# A Nanobody Against an Acidic Helix and Its Neighboring Strand

The site on this metallopeptidase family protein from Sinomonas poses a mixed chemical problem. A helix crowded with carboxylates lies beside a strand, with nonpolar side chains between them. A binder must compensate the charged groups it takes out of water while also fitting the hydrophobic surface. All structures and binding effects described here are computed, and none comes from experiment.

Target sequence: MPAILPGSRTRGERFEDWVLDSADRLQEIRGNELEGVEYVVEEIPPGLEQILREGGRPPQGSVTRPTREEPARITVYRRVVETEAPSASEAQDLVHDVVVEYTAALLNVAPETLDPYYRGYR

Starting nanobody: EVQLVESGGGLVQPGGSLRLSCAASGGTFSNAIMGWFRQAPGKEREFVAAILVSGPVTAYADSVKGRFTISADNSKNTAYLQMNSLKPEDTAVYYCAKRQRGGDRDWGQGTLVTVSS

Modelled complex:
């Protein structure tokens, strides 16, 4: 059953596009520093139940540093971002800030150094 | 006009491997975002993997992480999806997609992958 509607994006596809667009912009700015980095969107962070039980705030993303066998990875947690930024416009802006923040953490630089338009989500 | 031609689909047993290819023509490949999506009957289309060709920088759906590898060959204007450790849940029509940052996707016609005993 070919039910694909050309041109239409799902909410998940739109979220993935925002992550990749932000990563692509940072690659244009930083050149080879992002070579080989892997970006992943996951629904919820690991250990979410325990984080909430202990009164913590769920992370919006995470950094996995590279090993011999695995590339560096930046993970964005879709449900956390969407809970904190419920409108599409707000979510897109927050996705960009999350990608900048965690990529900056990987590179050990301030987010403002990585992207001069970075404002930090309130 | 952008045209995308997928190939490499077929019937494979669980645990097997396939390599999909997507040959692109039209537009610029070297700064493209190439992607693979899949749709099983009766389900929504889902993201599988993407590559920023210029990097490369890659992205994967959680369900395929560690099993699938996306790559690109700029000299051939071709993106690839190496699929290992295939499961029946991976059965779908696989679509190649091409876009620029902030832009709309162009889609291929799809190639069927069937994973069954």
């Amino acid at each position: 059953m070919p039910a694909i509607l050309p041109g239409s994006r799902t909410r998940g596809e739109r979220f993935e596009d925002w992550v990749l667009d932000s990563a692509d912009r940072l690659q244009e700015i930083r050149g080879n520093e992002l070579e080989g980095v892997e970006y992943v969107v996951e629904e919820i962070p690991p250990g979410l139940e325990q984080i909430l039980r202990e009164g913590g705030r769920p992370p919006q993303g995470s950094v996995t540093r590279p090993t011999r066998e695995e590339p560096a990875r930046i993970t964005v947690y879709r449900r956390v971002v969407e809970t904190e930024a419920p409108s599409a416009s707000e979510a897109q802006d927050l996705v960009h800030d999350v990608v900048v923040e965690y990529t900056a953490a990987l590179l050990n630089v301030a987010p403002e150094t990585l992207d001069p338009y970075y404002r930090g989500y309130r | 006009e952008v045209q995308l031609v997928e190939s490499g689909g077929g019937l494979v047993q669980p645990g097997g491997s396939l390599r999909l290819s997507c040959a692109a023509s039209g537009g610029t490949f070297s700064n493209a975002i190439m992607g693979w999506f899949r749709q099983a009957p009766g389900k929504e289309r889902e993201f599988v993997a993407a590559i920023l060709v210029s990097g490369p920088v890659t992205a994967y759906a959680d369900s395929v992480k560690g099993r699938f590898t996306i790559s690109a060959d700029n000299s051939k204007n071709t993106a690839y999806l190496q699929m290992n450790s295939l499961k029946p849940e991976d059965t779908a029509v696989y679509y190649c997609a091409k876009r620029q940052r902030g832009g709309d996707r162009d889609w291929g016609q799809g190639t069927l992958v069937t994973v069954s005993s």

Numbering runs sequentially along each chain, not by an antibody scheme. In the starting model, the binder's CDR2 loop and adjoining framework pair with the target backbone from Gly36 to Tyr39, while three CDR3 arginines face the helix. Every substitution is in the binder, and each round is built on and compared with the running best.

## The hydrophobic patch and the acidic helix

In round 1, V57G is predicted to weaken binding greatly. The binder's Val57 rests against target Leu34 and Tyr39, and with glycine there the complex cannot be modelled reliably. Losing the side chain probably uncovers this patch and loosens a backbone that must align with the target strand.

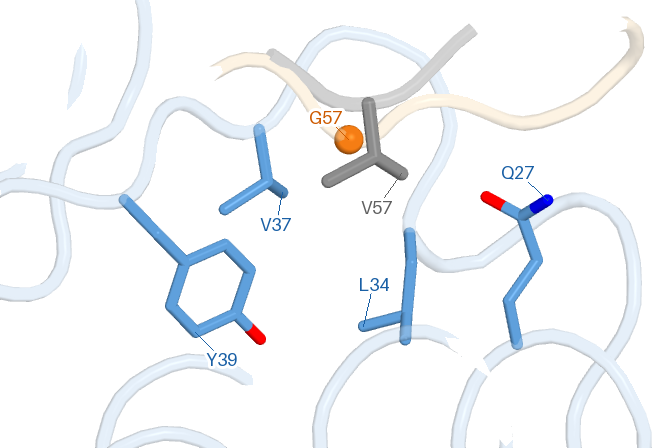
V57G is laid onto the earlier pose, with the old side chain gray, the new residue orange, and target Gln27, Leu34, Val37 and Tyr39 blue. In every panel, a dashed line is a polar contact in that particular model; only those that persist from model to model count as bonds in the text.

Round 2, A50E/R101H, is computed to be strongly unfavorable. The binder's Ala50 touches target Leu20; glutamate keeps that contact but brings negative charge near target Asp17. The binder's Arg101 forms salt bridges with target Asp24 and Glu28, whereas the shorter, mostly neutral histidine only touches Asp21 and hydrogen-bonds to Asp24. The bridge from binder Arg45 to target Glu13 also disappears. Both substitutions plausibly spoil the charge match, though their shares cannot be separated.

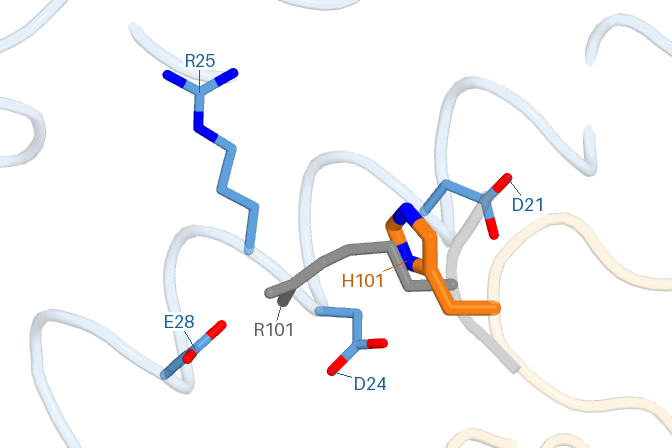
R101H is shown with target Asp21, Asp24, Arg25 and Glu28.

V57L/R101K, in round 3, underperforms badly in silico. No dependable arrangement emerges, although both substitutions preserve chemical class. Leucine may fit less well than valine against target Leu34 and Tyr39, or lysine may fail to span target Asp24 and Glu28 as arginine's broad guanidinium group can.

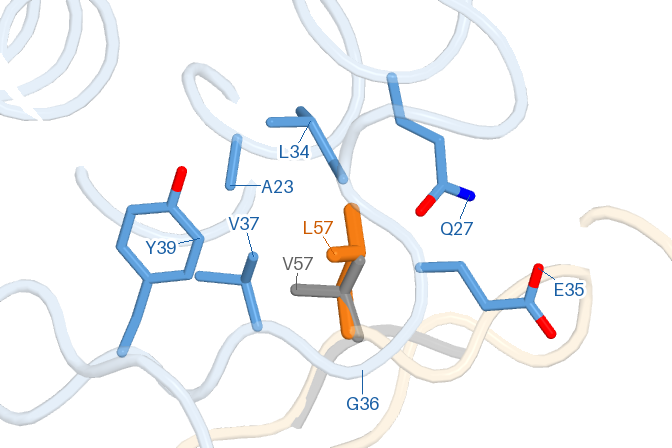
V57L is overlaid on the earlier pose near target Ala23, Gln27, Leu34 and Tyr39.

Round 4 introduces R99P/R101L, which is expected to hurt. The binder's Arg99 pairs with target Asp17 and Asp21, so together these substitutions strip salt bridges from much of the helix. The nanobody settles differently, with Pro99 against target Thr83 and Leu101 among target Glu84, Pro86, Leu94 and Tyr121. The shift suggests that one or both arginines help select the original site.

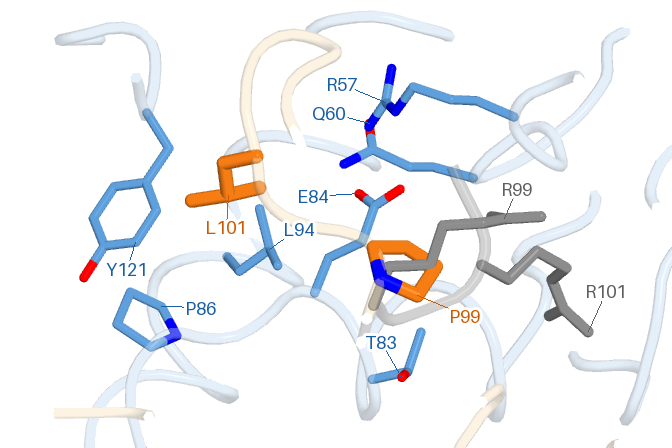
R99P/R101L is shown with the old binder laid onto the new pose, near target Thr83, Glu84, Pro86, Leu94 and Tyr121.

In round 5, G102Q is predicted to strengthen binding. Glycine and glutamine both hydrogen-bond through their backbone to target Asp21, so the contacts do not explain the gain. This variant replaces the starting design as the running best.

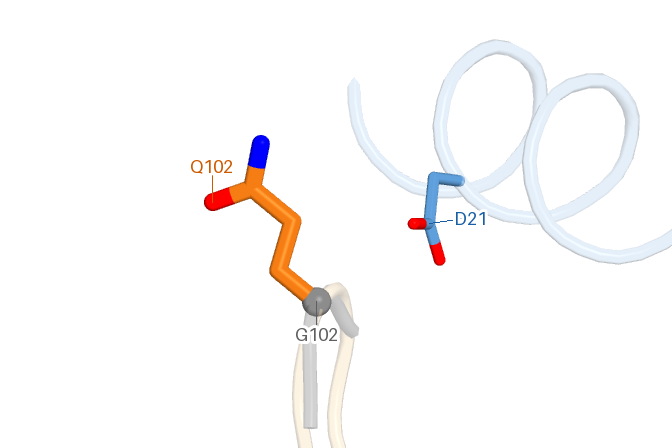
G102Q is shown beside target Asp21.

Round 6, V57T/R101W, is expected to hurt severely. The variant finds no convincing placement on the target. Threonine resembles valine in shape but would bring a hydroxyl toward target Leu34 and Tyr39, while tryptophan offers bulk and no charge to target Asp24 and Glu28. Either mismatch could be responsible.

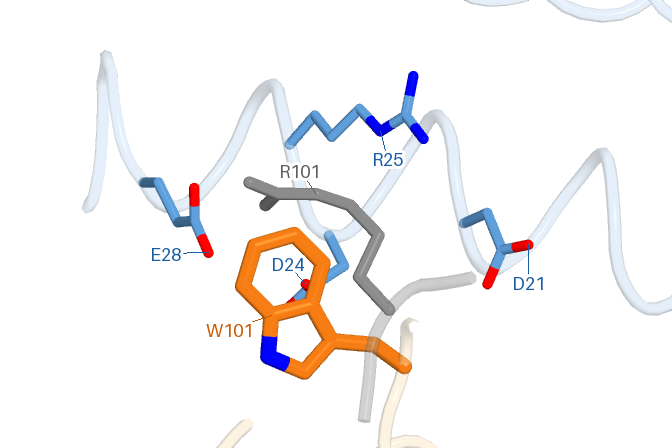
R101W is shown with target Asp21, Asp24, Arg25 and Glu28.

## The CDR2 turn

S54I/G55R, in round 7, is computed to be highly unfavorable. The binder's Ser54 and Gly55 only graze target Gln27, with Gly55 also brushing target Glu35, yet replacing them leaves the binding mode uncertain. Their value may lie in letting the loop turn compactly.

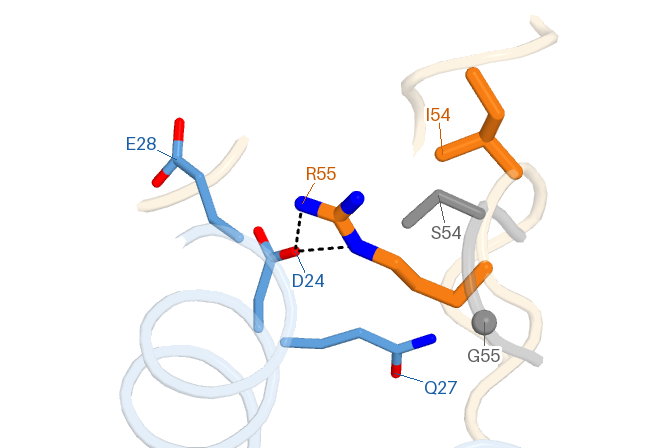
S54I/G55R is shown near target Asp24, Gln27 and Glu28.

Round 8 tests S54I alone, and it underperforms in silico. Isoleucine, like serine, hardly reaches target Gln27. Elsewhere, binder Ala50 loses contact with target Leu20, and target Arg9 gains a salt bridge to binder Asp104 while approaching the like-charged binder Arg105. The penalty is milder than in round 7, suggesting that G55R adds harm there.

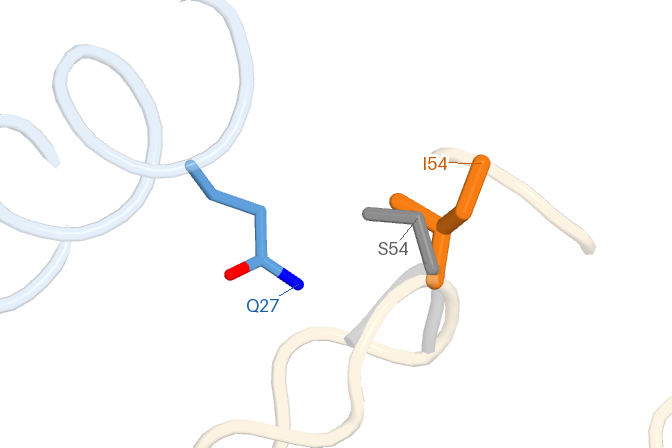
S54I is shown beside target Gln27.

In round 9, P56R leaves predicted binding essentially unchanged. Arginine lies against target Glu35 and forms a salt bridge with it, and binder Leu52 and Gly55 gain contacts with target Gln27. However, the backbone hydrogen bond from this position to target Gly36 is lost. The gains and loss may cancel, and the running best keeps proline.

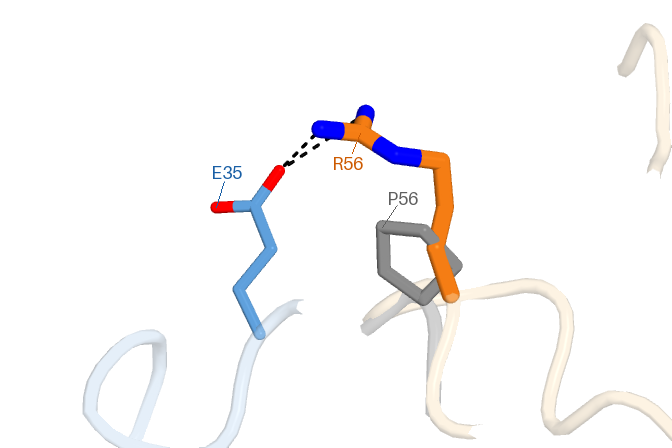
P56R is shown beside target Glu35.

## The strand edge and the CDR3 arginines

Round 10 repeats V57G, now alongside Gln102, and it is again predicted to weaken binding sharply. Without valine to cover target Leu34 and Tyr39, no trustworthy complex emerges. The earlier gain in CDR3 evidently cannot compensate.

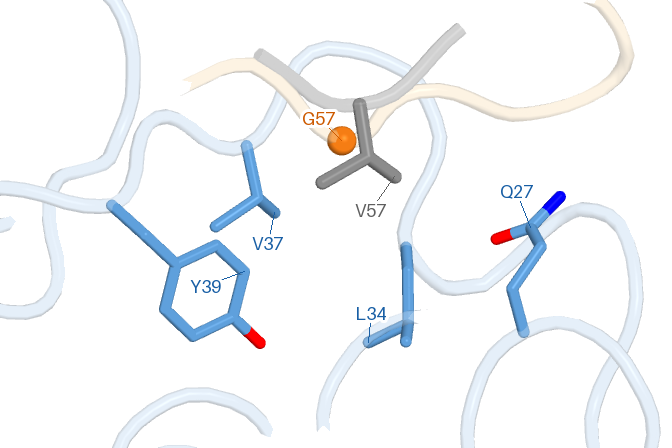
V57G is superimposed on the earlier pose with target Gln27, Leu34, Val37 and Tyr39.

T58F/R105N, in round 11, underperforms by a wide margin in silico. The binder's Thr58 makes backbone hydrogen bonds with target Val37 and Tyr39, and its Arg105 pairs with target Asp17; the variant has no well-defined position. Phenylalanine retains the backbone groups, but its bulk could disturb their alignment, and neutral asparagine cannot form the salt bridge.

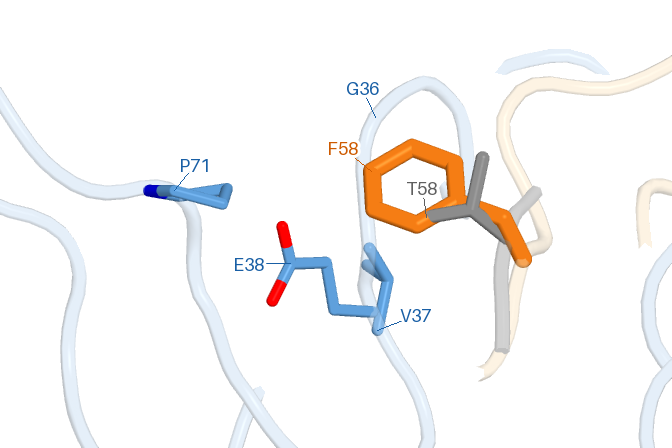
T58F is laid onto the earlier pose near target Gly36, Val37, Glu38 and Pro71.

Round 12, V57P/R101Y, is computed to be very unfavorable, and its contacts cannot be assigned with confidence. Proline replaces the valine on target Leu34 and Tyr39 and may distort the paired backbone. Tyrosine can donate a hydrogen bond but cannot balance the charges of target Asp24 and Glu28.

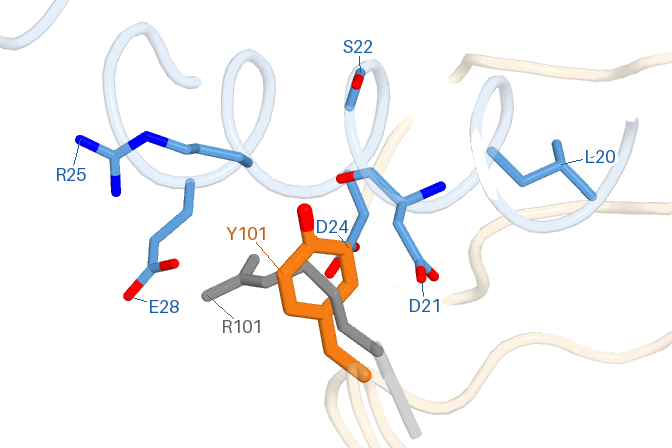
R101Y is overlaid on the earlier pose near target Asp21, Asp24, Arg25 and Glu28.

## CDR1 and the neighboring loops

In round 13, A32G/P56R is expected to help. The binder's Arg56 again bridges to target Glu35, but now keeps the backbone bond to target Gly36. Binder Ile33 and Phe47 gain contact with target Leu20, and binder Leu52 with target Gln27. Binder position 32 makes no persistent target contact as either residue. Since P56R alone is neutral, glycine may act indirectly by letting the loops settle, although A32G is not tested by itself. Both substitutions join G102Q in the running best.

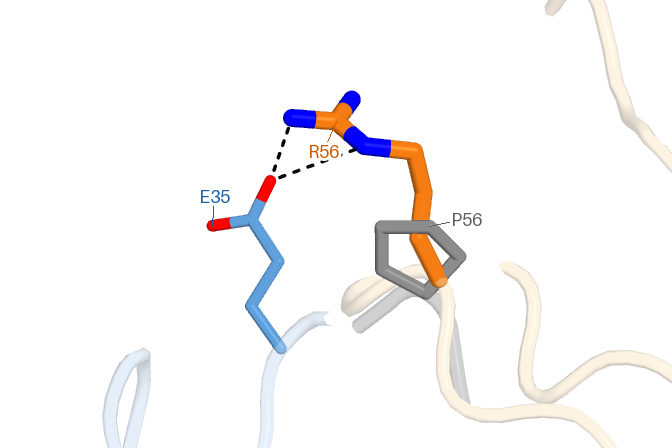
P56R is shown with target Glu35.

Round 14 brings R99G/R105N, which is predicted to weaken binding drastically. Both binder arginines form salt bridges with target Asp17, and Arg99 also reaches target Asp21. Without them the nanobody cannot be placed reliably, probably because this acidic stretch loses its countercharges.

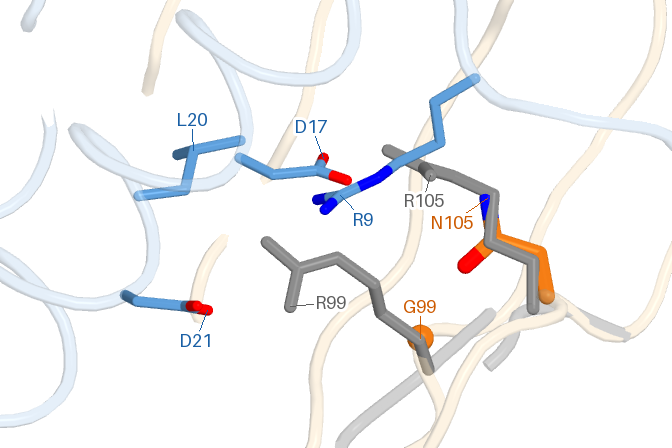
R99G/R105N is laid onto the earlier pose with target Arg9, Asp17, Leu20 and Asp21.

I33F/R105Q, in round 15, is expected to hurt greatly, and no clear binding mode remains. Phenylalanine may crowd the space where binder Ile33 meets target Leu20, and glutamine gives up the salt bridge to target Asp17. Neither effect is isolated.

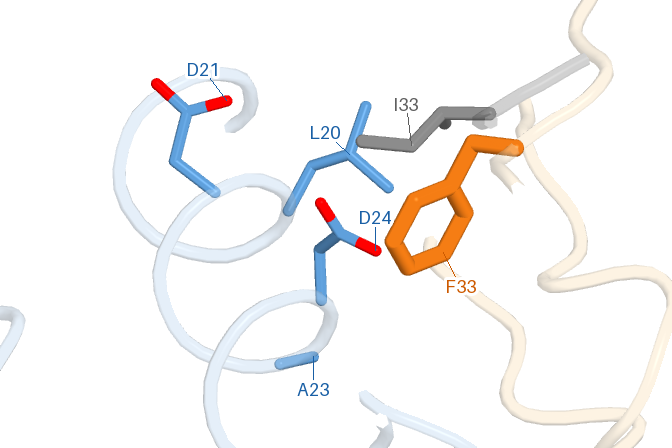
I33F is shown near target Leu20, Asp21, Ala23 and Asp24.

Round 16, the reversion Q102G, is computed to be roughly neutral. The backbone hydrogen bond to target Asp21 persists, so glutamine's side chain appears dispensable in this background despite round 5. The running best retains Gln102.

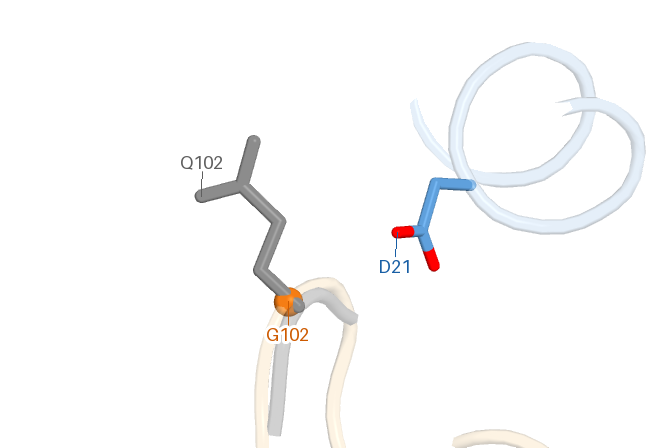
Q102G is shown beside target Asp21.

In round 17, G55L/Q102T underperforms heavily in silico. Beforehand, binder Gly55 skims target Gln27 and the backbone of binder Gln102 bonds to target Asp21; afterward, the model gives no credible complex. A need for glycine in the turn would agree with round 7, but branched threonine could also disturb CDR3.

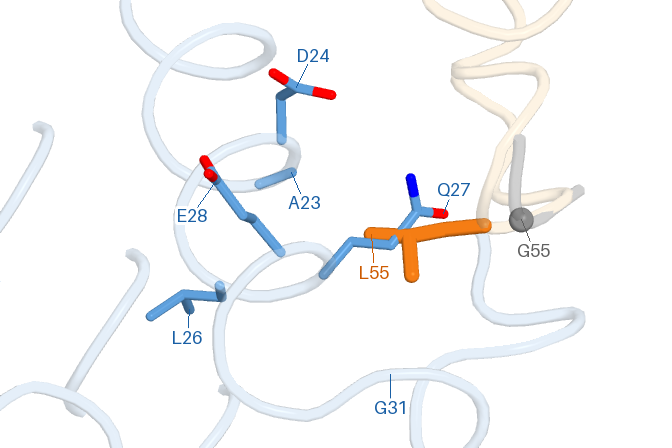
G55L is superimposed on the earlier pose near target Ala23, Asp24, Gln27 and Glu28.

## The whole interface

The overall best design carries A32G/P56R/G102Q. It far outperforms the starting nanobody in silico, and its interface is modelled with confidence.

Its sequence: EVQLVESGGGLVQPGGSLRLSCAASGGTFSNGIMGWFRQAPGKEREFVAAILVSGRVTAYADSVKGRFTISADNSKNTAYLQMNSLKPEDTAVYYCAKRQRQGDRDWGQGTLVTVSS

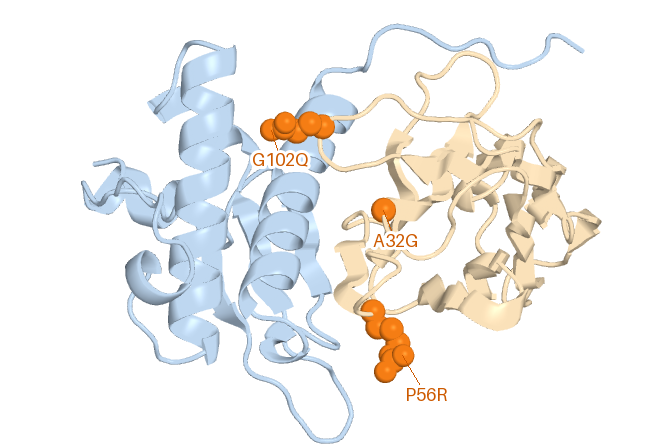
The final complex shows the target in pale blue and the binder in pale orange, with side chains that differ from the start as orange spheres.

Along the helix, the predictions favor long, positively charged side chains: binder Arg99 and Arg105 at target Asp17, Arg99 also at target Asp21, and binder Arg101 at target Asp24 and Glu28. Every variant that replaces one of these fares worse, even with lysine, although each carries a second substitution.

Along the strand, they favor backbone pairing through binder positions 56, 58 and 60, with a compact hydrophobic valine at 57 against target Leu34 and Tyr39. That valine has the clearest support from single substitutions. Nonpolar binder residues Ile33, Phe47, Ala50 and Ala59 surround target Leu20, while binder Arg56 meets target Glu35, with a predicted benefit only alongside Gly32. Binder position 102 works through its backbone and accepts glutamine or glycine.

The predictions disfavor bulky residues in the binder's turn at 54 and 55 and removal of the side chain at 57. On the weaker evidence of paired substitutions, they also argue against aromatic rings at 33 and 58, a carboxylate at 50, and any loss of positive charge facing the helix.